The target is acylphosphatase from Betaproteobacteria.

Target sequence: MATSERVCRHLSIHGRVQGVWYRESMRQFAESRAITGWVRNRMDGSVEAMVQGAPEAVEAIIRWAHRGPEAAQVDRVDVSAGDGDFPTFEKRTTG

Starting nanobody, numbered sequentially like the target: QVQLQESGGGLVQAGGSLRLSCAASGTVSGIKSMGWYRQAPGKERELVAGIVIGGTTIYADSVKSRFTISRDNAKNTVYLQMNSLKPEDTAVYYCAAEAKLGYYEEYWGQGTQVTVSS

In silico complex, binder last:
Amino acid sequence: MATSERVCRHLSIHGRVQGVWYRESMRQFAESRAITGWVRNRMDGSVEAMVQGAPEAVEAIIRWAHRGPEAAQVDRVDVSAGDGDFPTFEKRTTG
Amino acid sequence: QVQLQESGGGLVQAGGSLRLSCAASGTVSGIKSMGWYRQAPGKERELVAGIVIGGTTIYADSVKSRFTISRDNAKNTVYLQMNSLKPEDTAVYYCAAEAKLGYYEEYWGQGTQVTVSS
Repeated sequence: MATSERVCRHLSIHGRVQGVWYRESMRQFAESRAITGWVRNRMDGSVEAMVQGAPEAVEAIIRWAHRGPEAAQVDRVDVSAGDGDFPTFEKRTTG
Repeated sequence: QVQLQESGGGLVQAGGSLRLSCAASGTVSGIKSMGWYRQAPGKERELVAGIVIGGTTIYADSVKSRFTISRDNAKNTVYLQMNSLKPEDTAVYYCAAEAKLGYYEEYWGQGTQVTVSS
């Protein structure tokens, strides 16, 4: 049985991304693709996420993150290497 | 701060309809979105439907053609019209709001029980 490769990426998401269901939309997308990690609002108005899963699934959620839900206006997504091992995908409190 | 009061829950037979209401009070000028979550026994709370001030909506796939969310901005009230109800819709339904009072915070109602009998 071949093992699956998993990758982890950190996202910093900027624009009109709070108050528009961005975090909940991301959680739903993540669950549909077996992606784990977390998402939260930041006090500076941005959204921060950690996404972990199969490389093609992580690529898909990053592509989605550049658009977000219909009400969002995403200006920039900063992607960097992530770390951790996450059993679920969690919405976290604002920090 | 913001207080949320749900109403309209109850017992209904499968195939029936209910309409939930959620009235917001307090510092309501900061509210940017409102919506409904539900939690069935033994399950995690899940989004059912949400609406932003501009009118854009979001729905869980499981309810998309059966439920409709709407908002009366003048009354700071949201409604969830639930049609073609199924036993799997049985849950406590919670109103939620995201409001910017400095920074964004989430506010929750106490919940209203919806029970769909077969």

Every structure and every change in binding here is a computed prediction, and none has been confirmed by measurement.

## Candidate 1: positions 50 and 58

We begin in the binder's CDR2 with G50F+I58L. Gly50 only grazes the target's Trp21, while Ile58 rests against it. Under these replacements, the interface is predicted to become weaker.

Phe50 now presses on Trp21, and Leu58 meets the target's Glu70 instead. The binder's Ser33 and Glu98 gain hydrogen bonds to Trp21, but its framework suffers: Leu47 loses the target's Trp21 and Glu24, and Tyr37 its hydrogen bond to Lys91. The added ring probably displaces existing contacts. We keep the starting sequence as the working design.

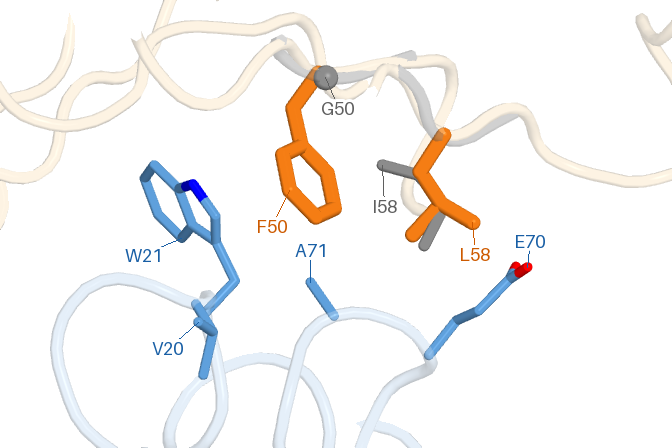
G50F+I58L near target Val20, Trp21, Glu70 and Ala71, with the old binder laid onto the new pose, old side chains gray, new ones orange and target residues blue. Here and below, any dashes link polar atoms that lie close in one sampled model; only those that persist from model to model count as bonds in the text.

## Candidate 2: positions 35 and 106

Next comes G35V+E106V. The binder's Gly35, in CDR1, just brushes the target's Trp21, and Glu106, in CDR3, forms salt bridges with the target's Arg23 and Lys91. Compared with the working design, this pair is predicted to reduce affinity sharply.

No reliable binding arrangement emerges, so we leave it behind. Valine cannot pair with those positive charges, and at position 35 it may crowd the tryptophan. Either could account for the loss.

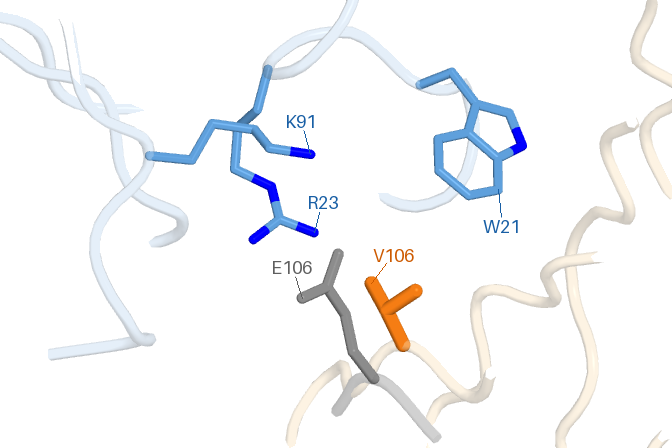
E106V with target Trp21, Arg23 and Lys91.

## Candidate 3: positions 103 and 104

Y103G+Y104F changes neighboring tyrosines in CDR3. Tyr103 lies against the target's Met43 and Thr94. Tyr104 lies against its Gln18 and Gly19, and makes a backbone hydrogen bond to Thr94. With these replacements, the modelled binder holds the target less firmly.

Its placement is too uncertain for us to read contacts. Phenylalanine removes only a hydroxyl, whereas glycine removes a whole side chain and loosens the loop, making Gly103 the likelier suspect. Both tyrosines stay for now.

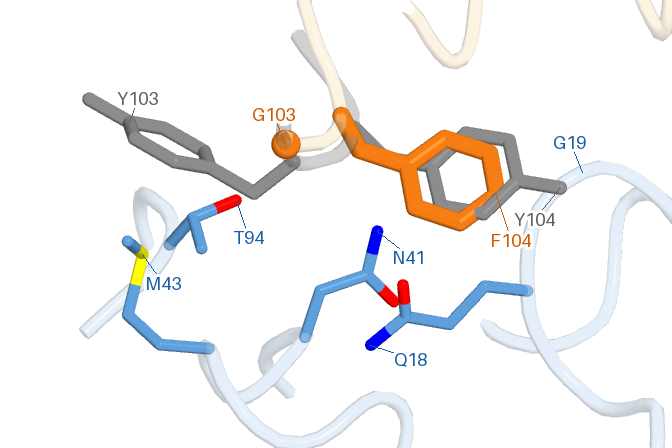
Y103G+Y104F with target Gln18, Gly19, Asn41, Met43 and Thr94.

## Candidate 4: positions 98 and 104

Now consider E98G+Y104G, also in CDR3. Glu98 has a salt bridge to the target's Arg23 and a hydrogen bond to its Asn41, while Tyr104 covers the target's Gln18 and Gly19. In the prediction, this binder appears to bind less tightly.

Again there is no dependable pose. Two glycines presumably cost the loop some rigidity as well as a charge pair and a packing surface. The working design stands.

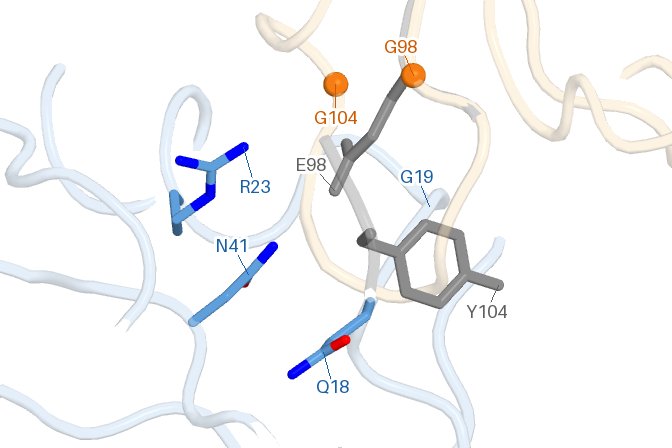
E98G+Y104G laid onto the earlier design's pose, with target Gln18, Gly19, Arg23 and Asn41.

## Candidate 5: positions 56 and 104

T56L+Y104K touches two loops. Thr56, in CDR2, sits against the target's Glu70 and Ala71, and Tyr104 against its Gln18 and Gly19. Under this pair, the interface is expected to become much weaker.

The complex cannot be placed with confidence, and we keep neither replacement. Leucine may fit poorly where the compact threonine sits, and lysine brings a positive charge to a loop that already faces the target's Arg23 and Lys91.

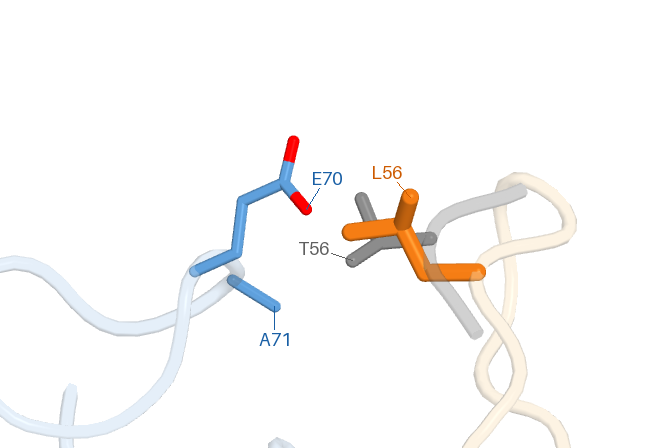
T56L with target Glu70 and Ala71.

## Candidate 6: positions 104 and 106

Y104I+E106D replaces the binder tyrosine over the target's Gln18 and Gly19, and shortens the glutamate that bridges to its Arg23 and Lys91. Relative to the working design, the pair is predicted to enhance affinity.

Ile104 keeps Gln18 and the backbone hydrogen bond to the target's Thr94, and trades Gly19 for Asn41. Asp106 retains only the Arg23 bridge. Since the shorter acid gives up a contact, a better fit of the branched isoleucine is the plausible explanation, though we have not tested it alone. This becomes the working design.

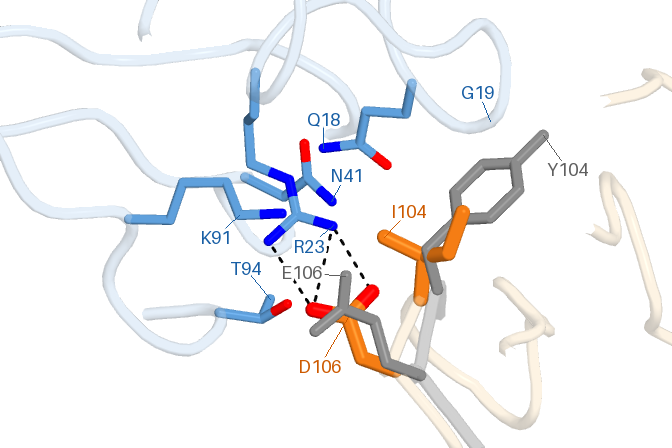
Y104I+E106D with target Gln18, Gly19, Arg23, Asn41, Lys91 and Thr94.

## Candidate 7: positions 51 and 103

We turn to I51R+Y103L. Ile51, in CDR2, hardly reaches the target's Trp21, and Tyr103 leans on its Met43 and Thr94. With these replacements, the binder is predicted to hold the target far less firmly.

No trustworthy pose results, and we drop the pair. In nanobodies, this isoleucine commonly points into the fold, where a charged arginine would be costly. Leucine also lacks the tyrosine's broad, flat face.

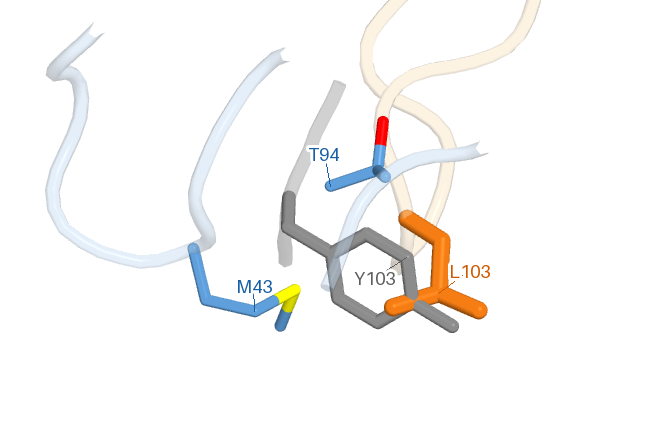
Y103L with target Met43 and Thr94.

## Candidate 8: positions 32 and 58

In K32R+I58L, the binder's Lys32, in CDR1, starts at the edge of the target's Gly19, and Ile58 starts against Trp21. The modelled binder appears to bind much less tightly.

Arg32 settles against Gly19 and Leu58 keeps Trp21, so locally little looks amiss. The losses are elsewhere: the binder's Tyr37 no longer bonds to the target's Lys91, and Tyr103 leaves Met43 and Thr94. Those may explain the drop, but why such mild replacements disturb them is unclear. We keep neither.

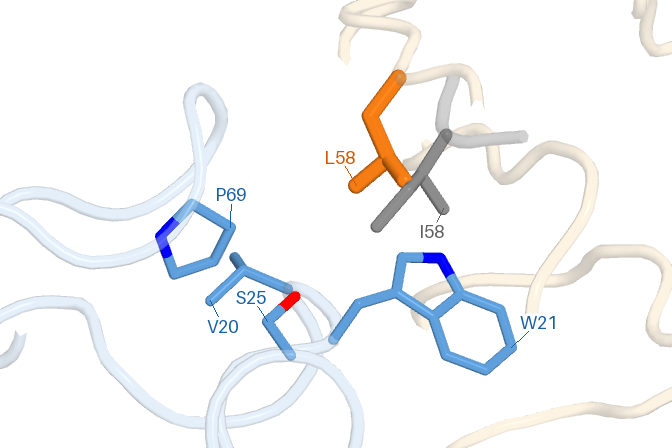
I58L with target Val20, Trp21, Ser25 and Pro69.

## Candidate 9: positions 98 and 103

E98G+Y103S returns us to CDR3. In the working design, Glu98 touches the target's Gly19 and pairs with Arg23, while Tyr103 covers its Met43 and Thr94. Under these replacements, the computed interface becomes far weaker.

Gly98 makes no lasting contact, Ser103 merely skims the target's Trp21 and Arg23, and the whole binder shifts. CDR2 picks up contacts with the target's Trp21 and Glu24, but framework Tyr37 and Leu47 both lose Trp21, and the Lys91 hydrogen bond goes. The two original side chains together seem to anchor the orientation, and we retain them.

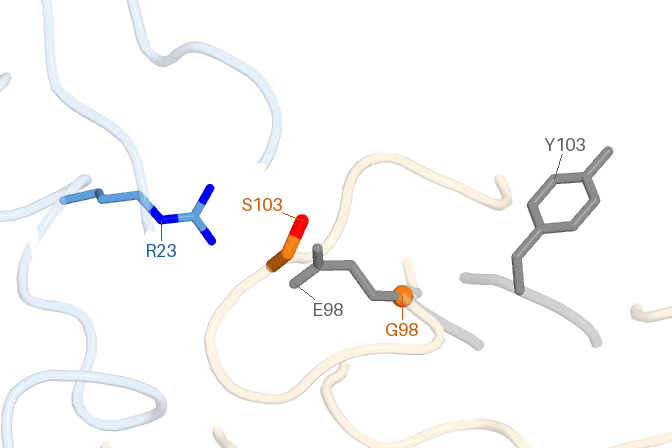
E98G+Y103S with target Arg23, the old binder laid onto the new pose.

## Candidate 10: positions 58 and 106

I58L+D106E revisits the binder's Ile58, which rests on the target's Trp21, and restores glutamate where Asp106 pairs with the target's Arg23. Against the working design, this is predicted to enhance affinity.

Leu58 spans the target's Trp21 and Glu24, and Glu106 keeps the Arg23 bridge. The binder's Glu98 slips off Gly19, but its Glu44 is no longer close to the target's Glu31, which probably eases repulsion. Leu58 also appeared in two candidates that lost ground, so any benefit seems to depend on its surroundings. We carry both replacements forward.

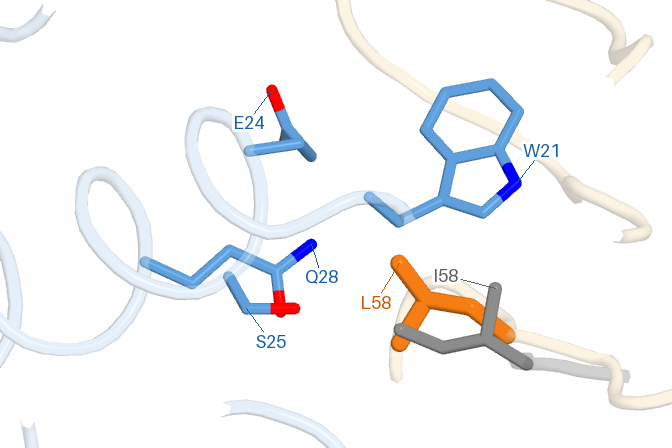
I58L with target Trp21, Glu24, Ser25 and Gln28.

## Candidate 11: positions 32 and 102

Next is K32R+G102E. The binder's Lys32 now lies against the target's Gly19, and Gly102, in CDR3, has no consistent partner. With this pair, the binder is predicted to hold the target about as firmly.

Arg32 makes the same contact, Glu102 finds no steady partner either, and the binder's Glu98 gains a hydrogen bond to the Gly19 backbone. Arginine is evidently tolerated here, so it is unlikely to explain candidate 8 by itself. With no clear gain, the working design stays.

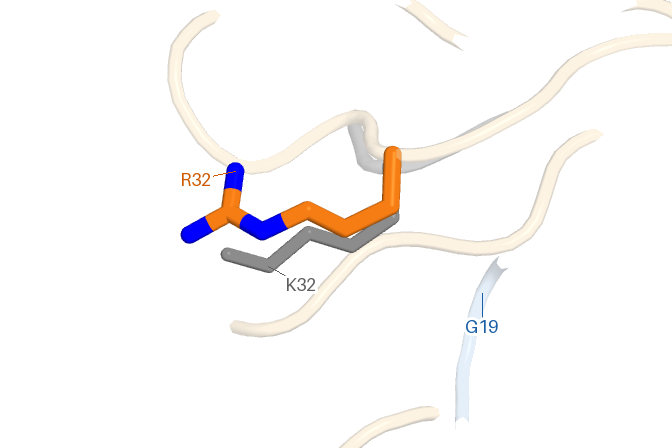
K32R with target Gly19.

## Candidate 12: positions 58 and 104

L58V+I104S shrinks two binder side chains. Leu58 contacts the target's Trp21 and Glu24, and Ile104 fits against its Gln18 and Asn41. In the model, the binder appears to bind far less tightly.

Val58 reaches only Trp21. Ser104 keeps the backbone bond to the target's Thr94 and hydrogen-bonds to Gln18, but loses the packing. The binder's Glu98 gains contacts with Gly19, and Glu106 a bridge to Lys91. Apparently these additions cannot make up for the lost nonpolar surface, and we set the candidate aside.

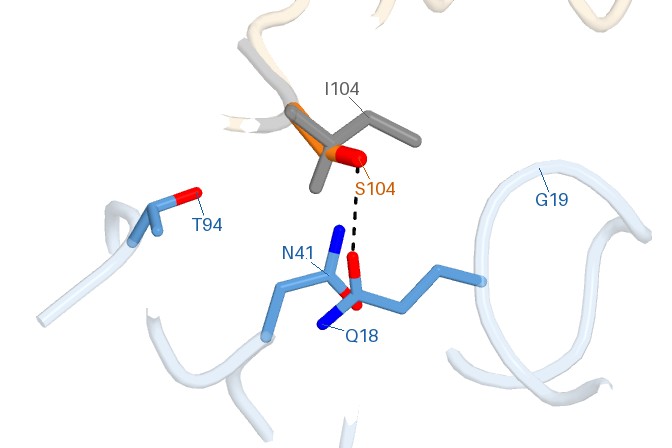
I104S with target Gln18, Gly19, Asn41 and Thr94.

## Candidate 13: positions 52 and 56

V52I+T56G stays within CDR2. Val52 nestles against the target's Val20 and Ala71, and Thr56 against its Glu70 and Ala71. Under this pair, the interface is predicted to become much weaker.

Ile52 adds the target's Trp21, but Gly56 loses contact. Elsewhere, Tyr37 gains the target's Glu24 and Glu106 gains Lys91, while Tyr37 loses Lys91, Leu47 loses Trp21 and Ile104 loses Asn41. The binder's Glu44 also approaches the target's Glu31 again. Reshaping this patch seems to unsettle the wider interface, so we keep neither replacement.

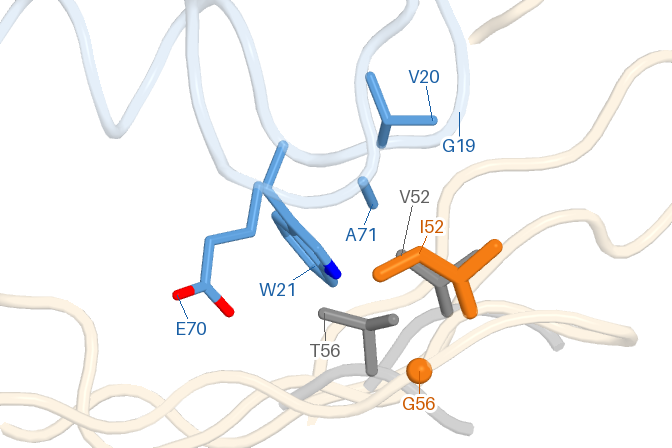
V52I+T56G with target Gly19, Val20, Trp21, Glu70 and Ala71.

## Candidate 14: positions 56 and 103

With T56M+Y103F, we change the binder threonine beside the target's Glu70 and Ala71, and the tyrosine beside its Met43 and Thr94. Compared with the working design, the pair is predicted to reduce affinity greatly.

Met56 and Phe103 keep those same partners, so the contacts do not explain the result. Both replacements remove a hydroxyl and methionine adds flexibility, but a role for either is conjecture. The working design is unchanged.

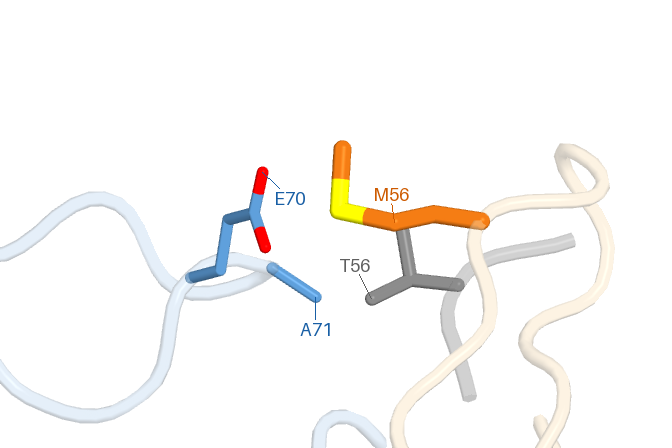
T56M with target Glu70 and Ala71.

## Candidate 15: positions 51 and 103

I51V+Y103I trims Ile51, which only brushes the target's Trp21, and replaces the Tyr103 ring that spans its Met43 and Thr94. With these replacements, the modelled binder holds the target much less firmly.

Val51 remains marginal to the interface. Ile103 keeps Met43 but misses Thr94, and neighboring Ile104 loses the target's Asn41. The tyrosine may help seat this stretch of CDR3, although valine could also leave a gap within the binder. We discard both.

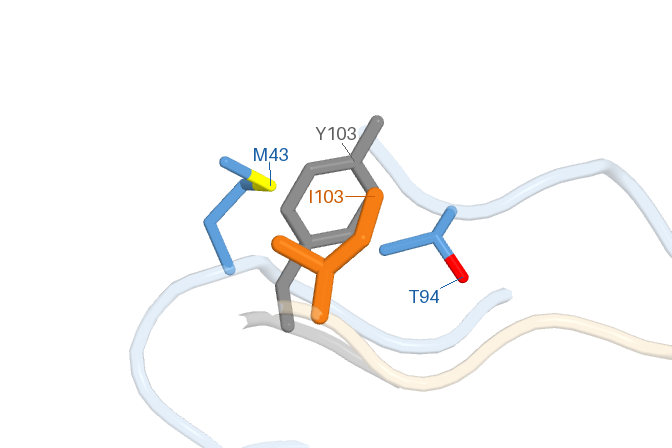
Y103I with target Met43 and Thr94.

## Candidate 16: positions 104 and 105

Now take I104L+E105A in CDR3. Ile104 contacts the target's Gln18 and Asn41 and bonds through its backbone to Thr94, which the binder's Glu105 barely reaches. As predicted here, the binder appears to bind less tightly.

Leu104 keeps only Gln18, Ala105 has no steady partner, and the binder's Lys32 leaves the target's Gly19. Leucine matches isoleucine in size but branches farther from the backbone, so shape may be what matters. The working design stands.

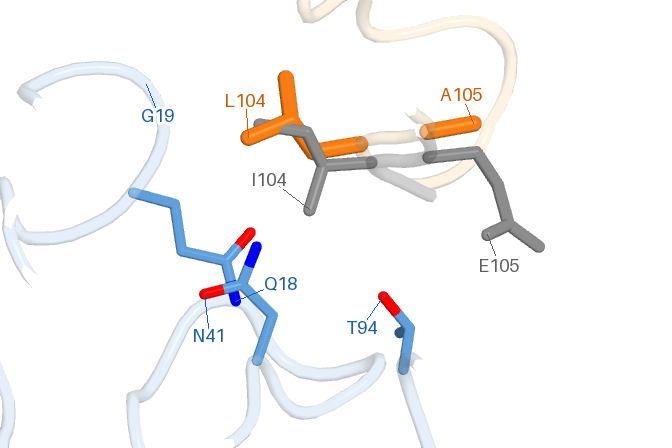
I104L+E105A with target Gln18, Gly19, Asn41 and Thr94.

## Candidate 17: positions 51 and 52

I51W+V52Q alters adjacent CDR2 residues. Ile51 skims the target's Trp21, and Val52 sits on its Val20 and Ala71. Under these replacements, the interface is expected to become far weaker.

There is no convincing pose to inspect. Tryptophan may be too large for the binder's fold, and glutamine puts a polar group against a small hydrophobic patch. Neither goes forward.

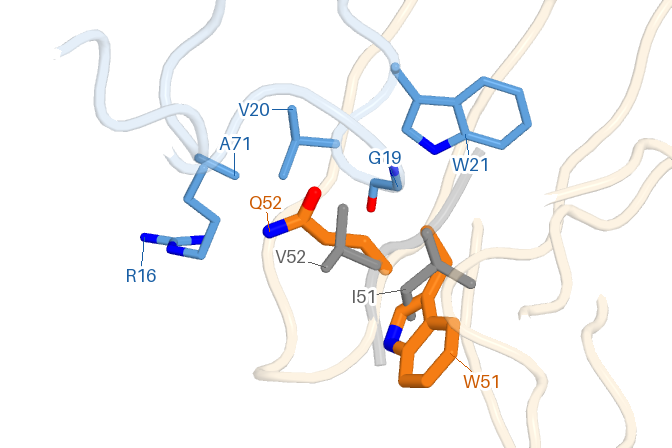
I51W+V52Q with target Arg16, Gly19, Val20, Trp21 and Ala71.

## Candidate 18: positions 53 and 59

I53R+Y59W changes two CDR2 residues, Ile53 and Tyr59, that have no regular contact with the target. Relative to the working design, the pair is predicted to enhance affinity.

Arg53 still has no steady partner, and Trp59 only grazes the target's Gln28. The binder's Glu98 gains a hydrogen bond to the target's Gly19 backbone, but that also appeared in candidates 11 and 12 without a net benefit. The contacts leave this gain unexplained, and an indirect effect on the loop is possible. This becomes the working design.

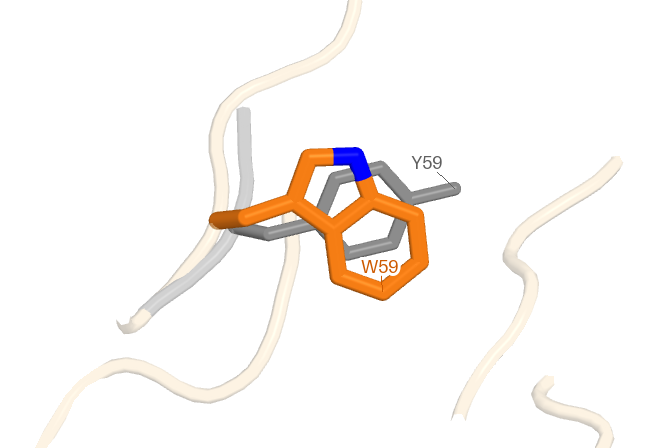
Y59W, with no target residue close enough to be drawn.

## Candidate 19: positions 51 and 104

I51F+I104L replaces Ile51, at the fringe of the target's Trp21, and Ile104, against its Gln18 and Asn41. With this pair, the binder is predicted to hold the target far less firmly.

Phe51 still scarcely meets Trp21, and Leu104 again misses Asn41, though the backbone bond to the target's Thr94 survives. The binder's Ser33 gains a hydrogen bond to Trp21 and Tyr37 touches Glu24, but Lys32 loses Gly19, Tyr37 loses Lys91 and Leu47 loses Glu24. Its Glu44 again nears the target's Glu31. A bulkier residue 51 may distort the binding face, compounding leucine's poorer fit. We keep both isoleucines.

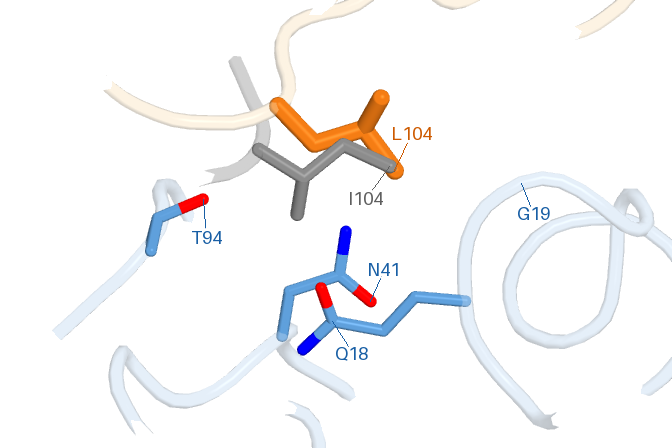
I104L with target Gln18, Gly19, Asn41 and Thr94.

## What this target wants

The best design overall is candidate 18, which differs from the start by I53R+I58L+Y59W+Y104I. It is predicted to bind far better, with a confidently modelled interface.

Final sequence: QVQLQESGGGLVQAGGSLRLSCAASGTVSGIKSMGWYRQAPGKERELVAGIVRGGTTLWADSVKSRFTISRDNAKNTVYLQMNSLKPEDTAVYYCAAEAKLGYIEEYWGQGTQVTVSS

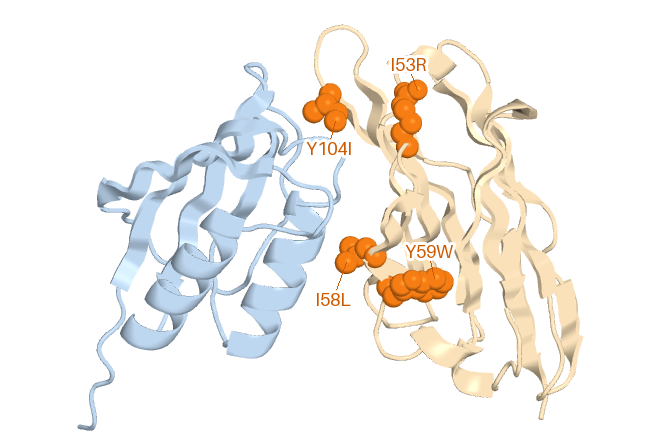
The whole final complex, with the target pale blue, the binder pale orange and the side chains that differ from the start as orange spheres.

The predictions favor surrounding the target's Trp21 with the binder's Ser33, Tyr37, Leu47 and Leu58, with both leucines reaching Glu24 and Tyr37 bonding to Lys91. Alongside, they favor compact, branched Val52 and Thr56 against the target's Val20, Glu70 and Ala71, and a long basic residue at 32 against Gly19.

In CDR3, they favor acids at 98 and 106 facing the target's Arg23, tyrosine at 103 over its Met43 and Thr94, and isoleucine at 104, which fits Gln18 and Asn41 while its backbone bonds to Thr94. Arg53 and Trp59 are favored together, for reasons we cannot see.

Because the replacements come in pairs, individual blame remains an inference. Still, every candidate that replaces the binder's Ile51, Thr56 or Tyr103 fares worse. The predictions also discourage enlarging Gly35 or Gly50 beside the target's Trp21, removing the acids that face Arg23, and giving up close packing for extra polar contacts.